Refining a minibinder against a DUF2591 domain-containing protein

The starting design is an 88-residue helical minibinder that has no well-defined position on its target, a DUF2591 domain-containing protein from Herbaspirillum. All structures and binding effects described here are inferred by computation, not observed in experiments.

Starting design: MSREERFERAREIIEKMMPHESVLGSKGGDLASLLYGIRIGEMASERTKEEAREMLEEGVELAEEEEVLDPEDVEELKDLFDALIEAL

Target sequence, possibly one domain of the protein: MSTDRELLEMAAKAARVFATKEDFAARGWEWKISDDTDFDATSGTLQGTYIWYGSNGEVGGTDRFDWDPLADDGDAFRLLRQVDYGLLVEDGVVKIMNKLGGCVFFADISGADEMSVIRRAITSAAAAKAWSLP

Structure prediction before any mutation:
């Protein structure tokens, strides 16, 4: 439980490292994600808030979301792309690769739920990226 | 030296490599990610330990050749990784 919380919190930091104000502006939205994320021990997810701002700067609305790349394929795939890594599965092993061909994370799949191991490898690689930044 | 102190010292040495992507490519980042994988215990199989040792050796050899790490840093980083891998 505490290991999963640490992974999710660190991976969320990595995802924010690649998001920019330019990305939001290019989408034509005046919204942002709250910097505060909360781990919900009951669901095992990180929870955050989307905040929409009106043209006058007032909050026009909010919405809560759950984020769990350890359990959700979509969250994991988006995370993989946000940290700009690739995925290679061969001979019972998952490797997470950077663009230079380096392997940044490596896990054995043997006998386990393959998708669960892949999601965890993606999340762990993203967390490692955030941990390695000053 | 405690386990956590070893991780922090290894991280400090690897951080010397990070500004030198032009000559080291991704080696600094690769080793930082590897260190984290060792820290969380997810690289415990003999296959992943062997891969870790190979990645370390390649990275520090290039860093020493490019004069990013001095020989003392290289020896210390190897000793730190050896201790951390043996504990897995």
């Amino acid at each position: 439980m505490s290991t999963d919380r640490e992974l999710l919190e660190m991976a969320a930091k990595a995802a924010r490292v690649f998001a920019t104000k330019e990305d939001f502006a290019a989408r034509g939205w005046e919204w942002k994600i709250s910097d505060d994320t909360d781990f919900d021990a009951t669901s095992g997810t990180l929870q955050g808030t989307y905040i929409w701002y009106g043209s006058n700067g007032e909050v026009g609305g909010t919405d809560r979301f759950d984020w769990d790349p350890l359990a959700d394929d979509g969250d994991a795939f988006r995370l993989l792309r946000q940290v700009d890594y690739g995925l290679l599965v061969e001979d019972g092993v998952v490797k997470i690769m950077n663009k230079l061909g380096g392997c940044v994370f490596f896990a054995d799949i043997s006998g386990a739920d393959e998708m669960s191991v892949i999601r965890r490898a993606i999340t762990s690689a993203a967390a490692a990226k955030a941990w390695s930044l000053p | 030296m405690s386990r956590e102190e070893r991780f922090e010292r290894a991280r400090e040495i690897i951080e010397k490599m990070m500004p030198h992507e032009s000559v080291l490519g991704s080696k600094g980042g690769d080793l930082a990610s590897l260190l984290y994988g060792i820290r969380i215990g997810e690289m415990a199989s003999e296959r992943t330990k062997e891969e870790a040792r190979e990645m370390l050796e390649e990275g520090v050899e290039l860093a020493e050749e490019e004069e990013v790490l001095d020989p003392e840093d290289v020896e210390e980083l190897k000793d730190l990784f050896d201790a951390l891998i043996e504990a897995l």

Each round makes one or more swaps in the template, the best design so far, and compares the result with it. Swaps always refer to binder residues.

1. Binding after L35T is predicted to be about the same. The swap puts a small, polar threonine in place of a hydrophobic leucine in helix 2. Neither version can be placed reliably on the target, so there are no contacts to compare, and the starting design remains the template.

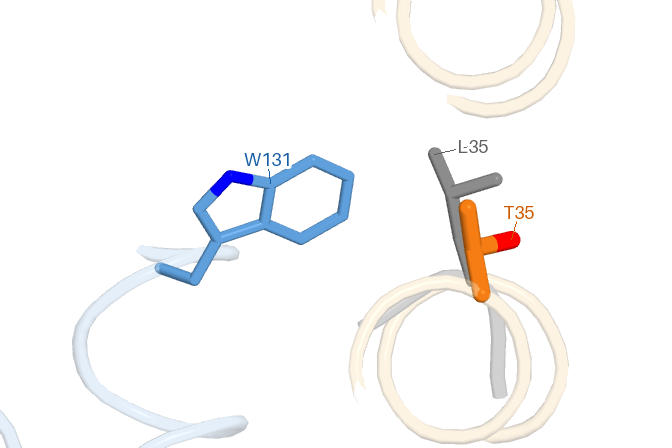
L35T near target W131, with the old side chain in gray, the new one in orange and the target in blue. These views use one predicted model apiece and draw its polar contacts as dashes; the discussion ignores those that don't recur across predictions.

2. Once E42K is in the sequence, affinity is expected to be lower. The swap reverses the charge of a loop residue from negative to positive. The target may prefer an acid here, but with both poses uncertain this is only an inference. The template keeps E42.

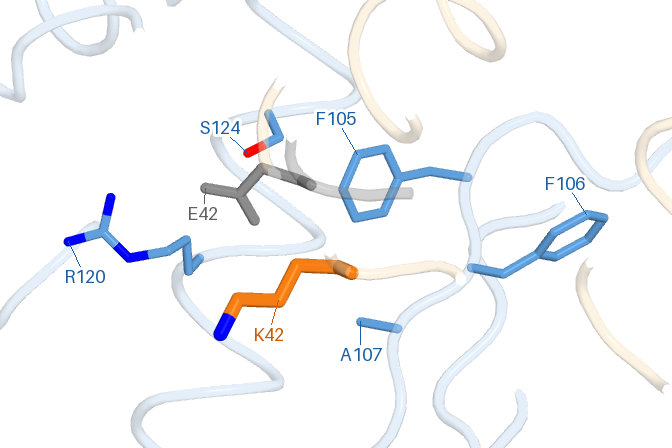
E42K with target F105, F106, A107, R120 and S124.

3. The computed outcome of M18H is no real change in binding. A flexible, hydrophobic methionine in helix 1 gives way to a more polar ring, and the binder still finds no settled position. The swap is not carried forward.

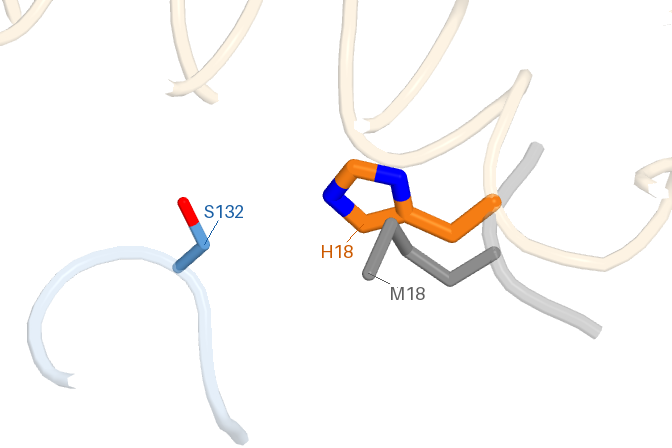
M18H with target S132.

4. The modelled effect of S33D/M55L on binding is detrimental. S33D adds a negative charge to helix 2, while M55L puts a branched hydrophobic side chain in place of an unbranched one in helix 3. There are no dependable contacts to explain the loss, and either swap could be responsible. Both are dropped.

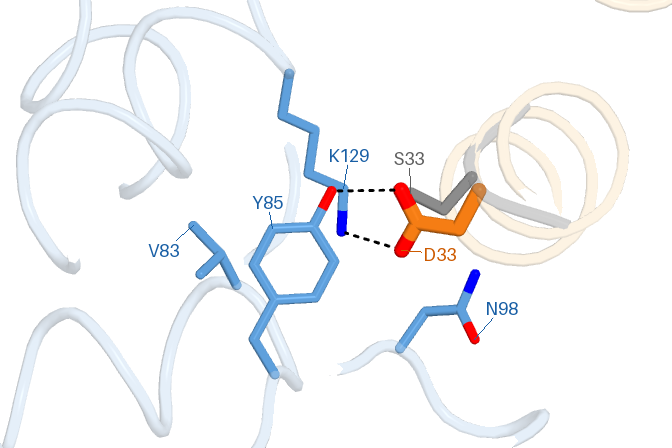
S33D with target V83, Y85, N98 and K129, the old binder laid onto the new pose.

5. Binding after L35N/E42K is predicted to be weaker. The pair combines a polar amide in helix 2 with the charge reversal from round 2, and the binder's placement stays unresolved. E42K is unfavorable alone and could account for the loss, so this round says little about asparagine at position 35. The template is unchanged.

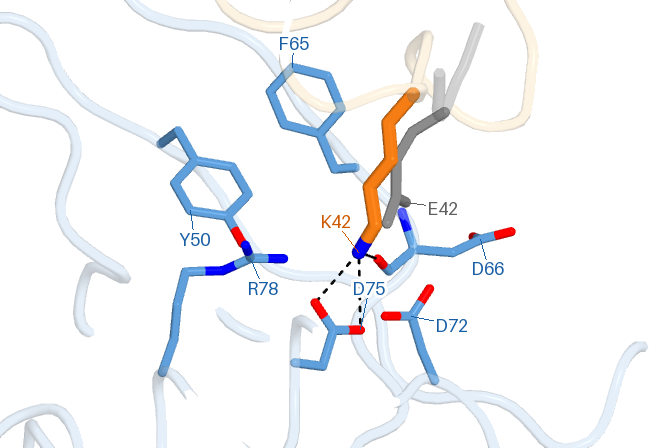
E42K with target Y50, F65, D66, D72, D75 and R78, the old binder laid onto the new pose.

6. With R47M in the sequence, predicted affinity is lower. Methionine keeps a long side chain in helix 3 but lacks arginine's positive charge and hydrogen-bond donors. Those features may matter, although neither model is certain enough to show a partner for them. R47 stays.

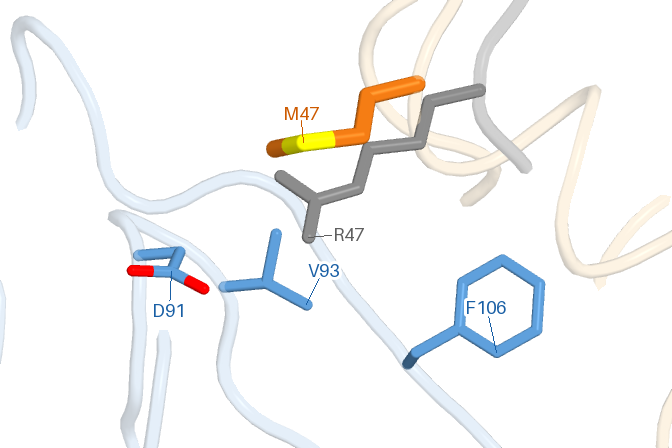
R47M with target D91, V93 and F106.

7. The computed outcome of G29E is a large gain in binding, and the binder now takes up a well-defined pose. Where glycine offers no side chain, E29 reaches from helix 2 to hydrogen-bond with target Y85 and N98 and rest against target V104. These directional bonds plausibly fix the binder's orientation, and glutamate may also steady the helix, since it favors helical structure far more than glycine does. The G29E design becomes the template.

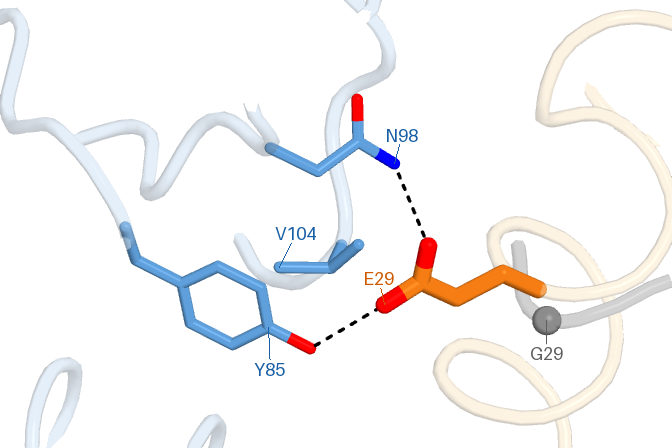
G29E with target Y85, N98 and V104.

8. The predicted effect of M43F/E51M on binding is favorable. At loop position 43, phenylalanine keeps methionine's contacts with target F105 and F106, now setting an aromatic ring against them. In helix 3, E51 lies against target F106, whereas M51 touches both F106 and V93. Trading a charge for a nonpolar side chain probably suits this hydrophobic face of the target's strands, though neither swap is tested alone. Binder E42 loses its salt bridge to target R120, yet the pair comes out ahead and joins the template.

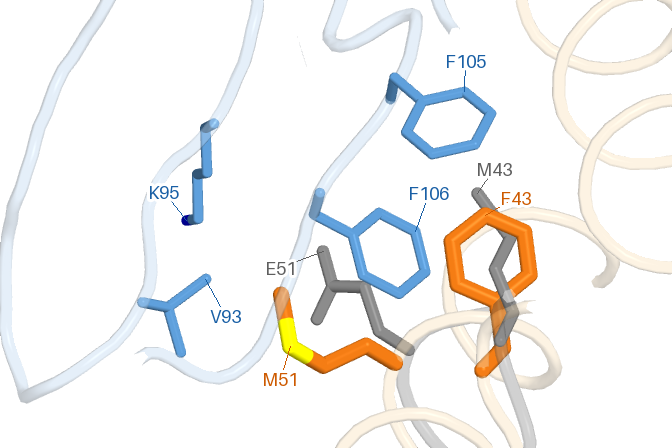
M43F/E51M with target V93, K95, F105 and F106.

9. Binding after Y36H/T48I is predicted to be much weaker, and the defined pose is lost. In the template, Y36 in helix 2 nestles against A127, A128 and W131 on a target helix, while T48 in helix 3 touches target F106. The smaller, more polar histidine may cover its patch poorly, or the bulkier isoleucine may crowd F106. The two effects cannot be separated, and both swaps are discarded.

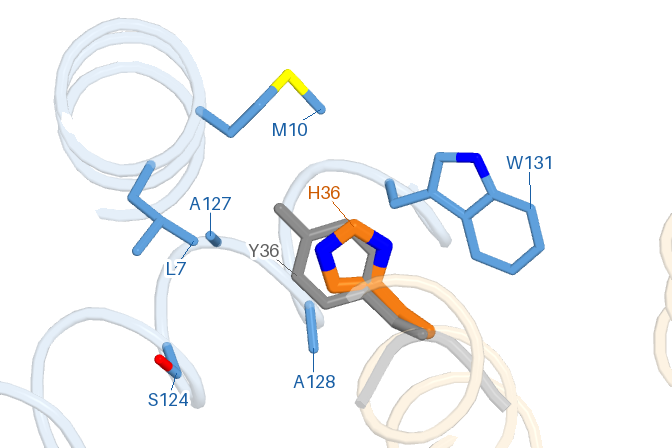
Y36H with target L7, M10, S124, A127, A128 and W131.

10. Once R47K is in the sequence, affinity is expected to be essentially unchanged. Like arginine, lysine donates a hydrogen bond to the backbone of target D91 and leans on target V93. Either long, basic side chain seems able to do this job, which fits the loss in round 6, as methionine's side chain cannot donate such a bond. The template retains R47.

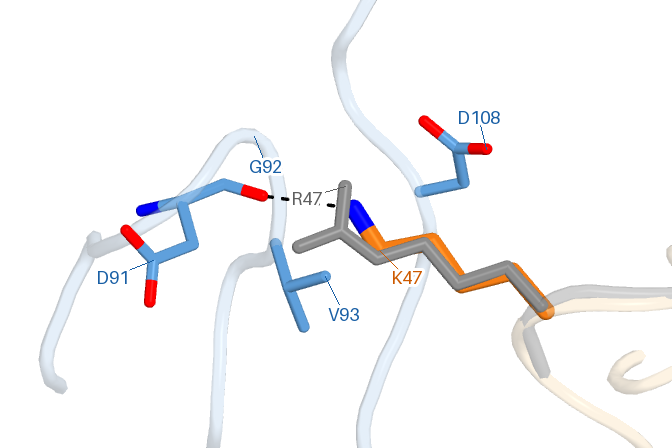
R47K with target D91, G92, V93 and D108.

11. The modelled outcome of Y36F/M51F is a loss of binding. F36 keeps tyrosine's contacts with target A127, A128 and W131 and adds target L7 and M10. F51 touches target V93 and F106 just as methionine does, and binder E42 regains its salt bridge to target R120. The contacts therefore do not explain the loss. The missing hydroxyl at 36 or the rigid ring at 51 may carry a cost, and neither swap is kept.

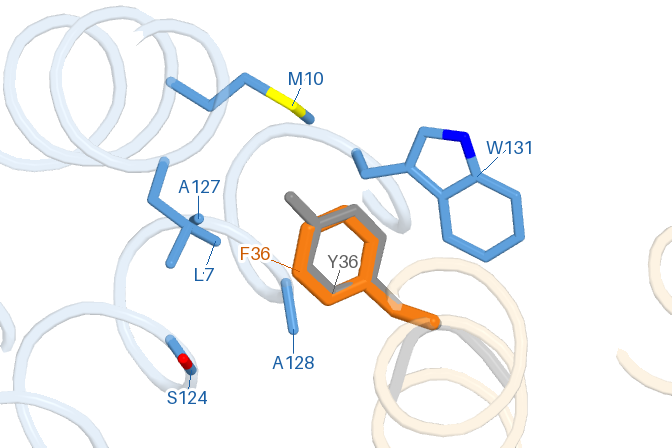
Y36F with target L7, M10, S124, A127, A128 and W131.

12. The computed effect of D30E on binding is favorable. In helix 2, D30 hydrogen-bonds to target N98 and touches target G102, while the longer E30 keeps only the G102 contact. The gain is thus not evident from the contacts. Glutamate's greater preference for helices is one possible reason, and another is less crowding around target N98, which binder E29 already engages. E30 enters the template.

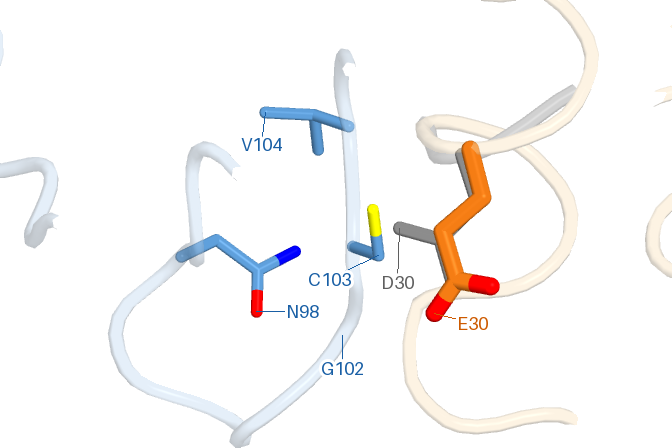
D30E with target N98, G102, C103 and V104.

13. Binding after S22E/F43Y is predicted to be about the same. Loop position 22 makes no lasting contact with the target as either serine or glutamate. Y43 sits against target F105 and F106 as phenylalanine does, and binder I40 picks up a contact with F105. The added hydroxyl appears to be tolerated, but the pair offers no clear advantage and is left out.

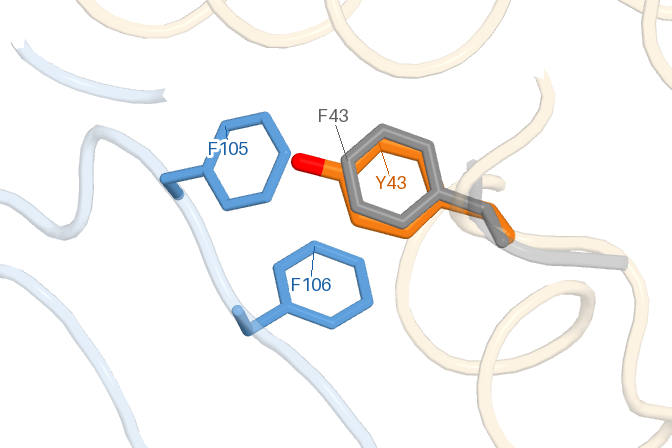
F43Y with target F105 and F106.

14. With Y36M in the sequence, computed affinity is lower. Methionine still touches target A128 and W131 and reaches target M10, but it gives up target A127. Because the swap is made alone, the loss can be assigned to position 36. A broad, rigid ring probably fits over the small alanines and beside the tryptophan better than a flexible chain does. Y36 stays.

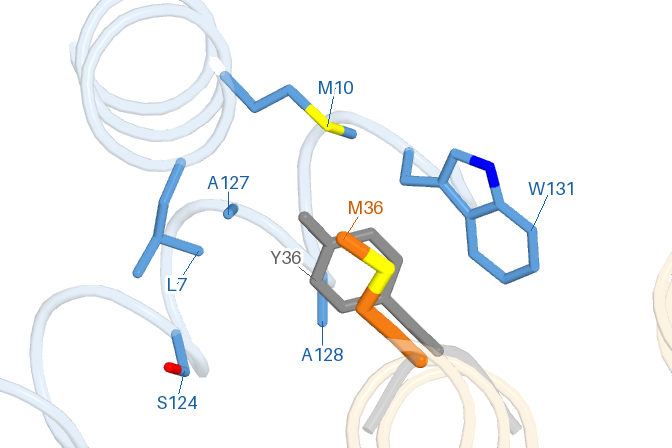
Y36M with target L7, M10, S124, A127, A128 and W131.

15. The predicted outcome of S26N/L35M is a loss of binding. In helix 2, S26 hydrogen-bonds to target N98 and touches target L100, whereas N26 touches both without the bond. M35 keeps leucine's contact with target W131. Elsewhere, binder E21 loses touch with L100 and binder R39 with W131, while binder E29 gains packing against target Y85, E30 a hydrogen bond to target N98 and E42 a salt bridge to target R120. The lost serine bond and packing may outweigh these additions, but neither swap can be singled out. Both are dropped.

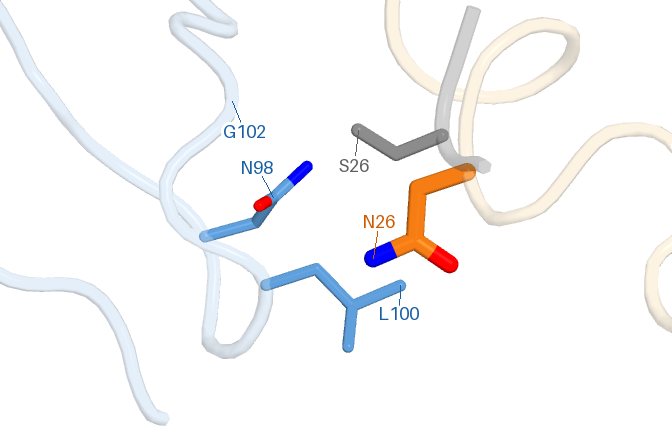
S26N with target N98, L100 and G102.

16. The modelled effect of R47K/L56V on binding is neutral. In the current template, R47 only hydrogen-bonds to the backbone of target D91, and lysine preserves that bond while adding a contact with target V93. Position 56, also in helix 3, has no persistent partner on the target as leucine or valine. The interface changes little, and the template stands.

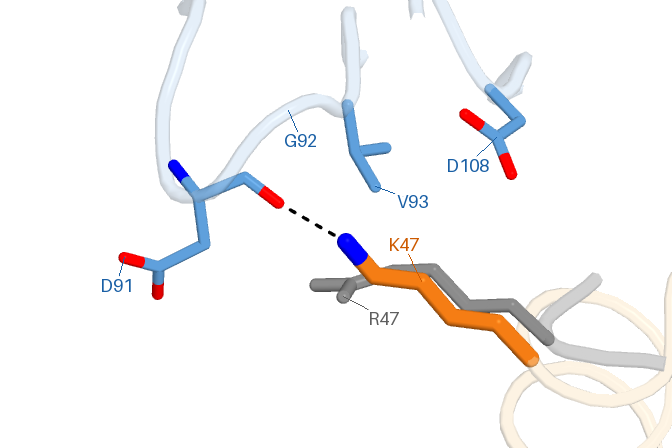
R47K with target D91, G92, V93 and D108.

17. Binding after E29G/E30D is predicted to be weaker. Both positions return to their starting residues. Glycine gives up the hydrogen bonds to target Y85 and N98 and the contact with target V104, while D30 bonds to N98 but leaves target G102. Binder S33 also loses its bond to the V104 backbone and binder E21 its contact with target L100, although binder S45 gains a bond to target D108. The loss agrees with rounds 7 and 12. A defined pose survives, which suggests that F43 and M51 together help hold the binder in place. The template keeps both glutamates.

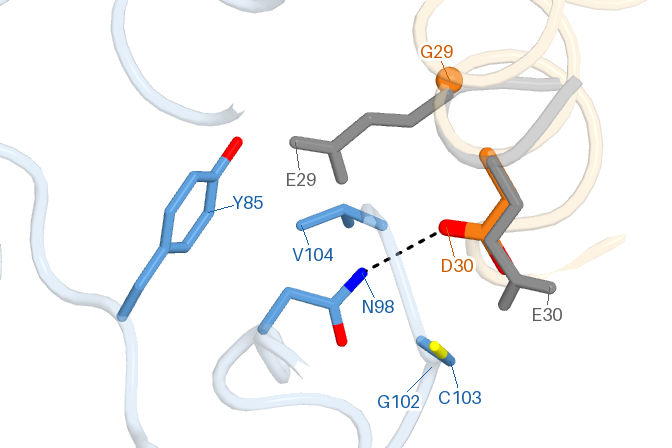
E29G/E30D with target Y85, N98, G102, C103 and V104.

18. Once R47K is in the sequence, this time on its own, affinity is expected to stay about level. Arginine and lysine each hydrogen-bond to the backbone of target D91, supporting the idea that either donor serves here. The template keeps R47.

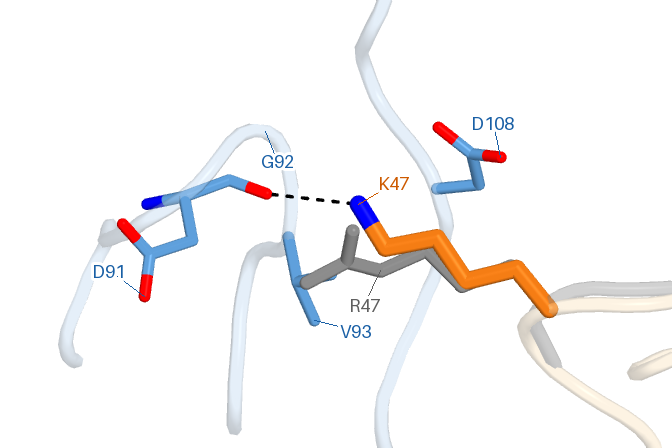
R47K with target D91, G92, V93 and D108.

The best design overall is the template established in round 12. It carries G29E/D30E/M43F/E51M, has a confidently modelled interface and is predicted to bind far better than the starting design.

Final design: MSREERFERAREIIEKMMPHESVLGSKGEELASLLYGIRIGEFASERTKEMAREMLEEGVELAEEEEVLDPEDVEELKDLFDALIEAL

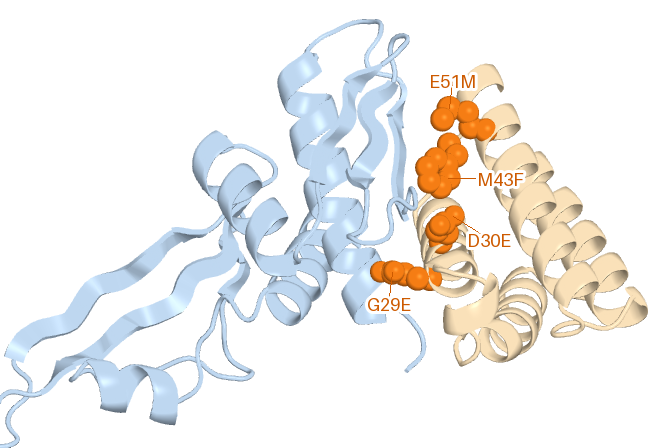
The whole final complex, with the target in pale blue, the binder in pale orange and the side chains that differ from the start as orange spheres.

On this target, the predictions favor a binder that engages a polar loop region, a hydrophobic strand surface and a helical patch together. At the loops, the clearest preference is for glutamate at binder position 29, hydrogen-bonding to target Y85 and N98. Glutamate is also favored over aspartate at position 30. Binder S26 and S33 supply hydrogen bonds to target N98 and the V104 backbone, and designs with larger residues there fare worse, though only paired swaps test this.

On the strands, the predictions favor nonpolar cover for target V93, F105 and F106. An aromatic ring at binder position 43 and methionine at 51 provide it together, with binder L34, T48 and M55 also surrounding F106. At the edge of this surface, position 47 is best served by arginine or lysine, donating a hydrogen bond to the backbone of target D91. On the helical patch, tyrosine is the preferred residue among those tried at binder position 36, where it covers target A127, A128 and W131, while binder R11, L35 and R39 also lean on the tryptophan.

The predictions argue against glycine at binder position 29, methionine at 36 and the Y36H/T48I and Y36F/M51F pairs, and, at least in the starting design, against lysine at 42 and methionine at 47. They also caution against choosing a swap for its added contacts alone, since a design can gain a salt bridge or hydrogen bond and still be predicted to bind more weakly.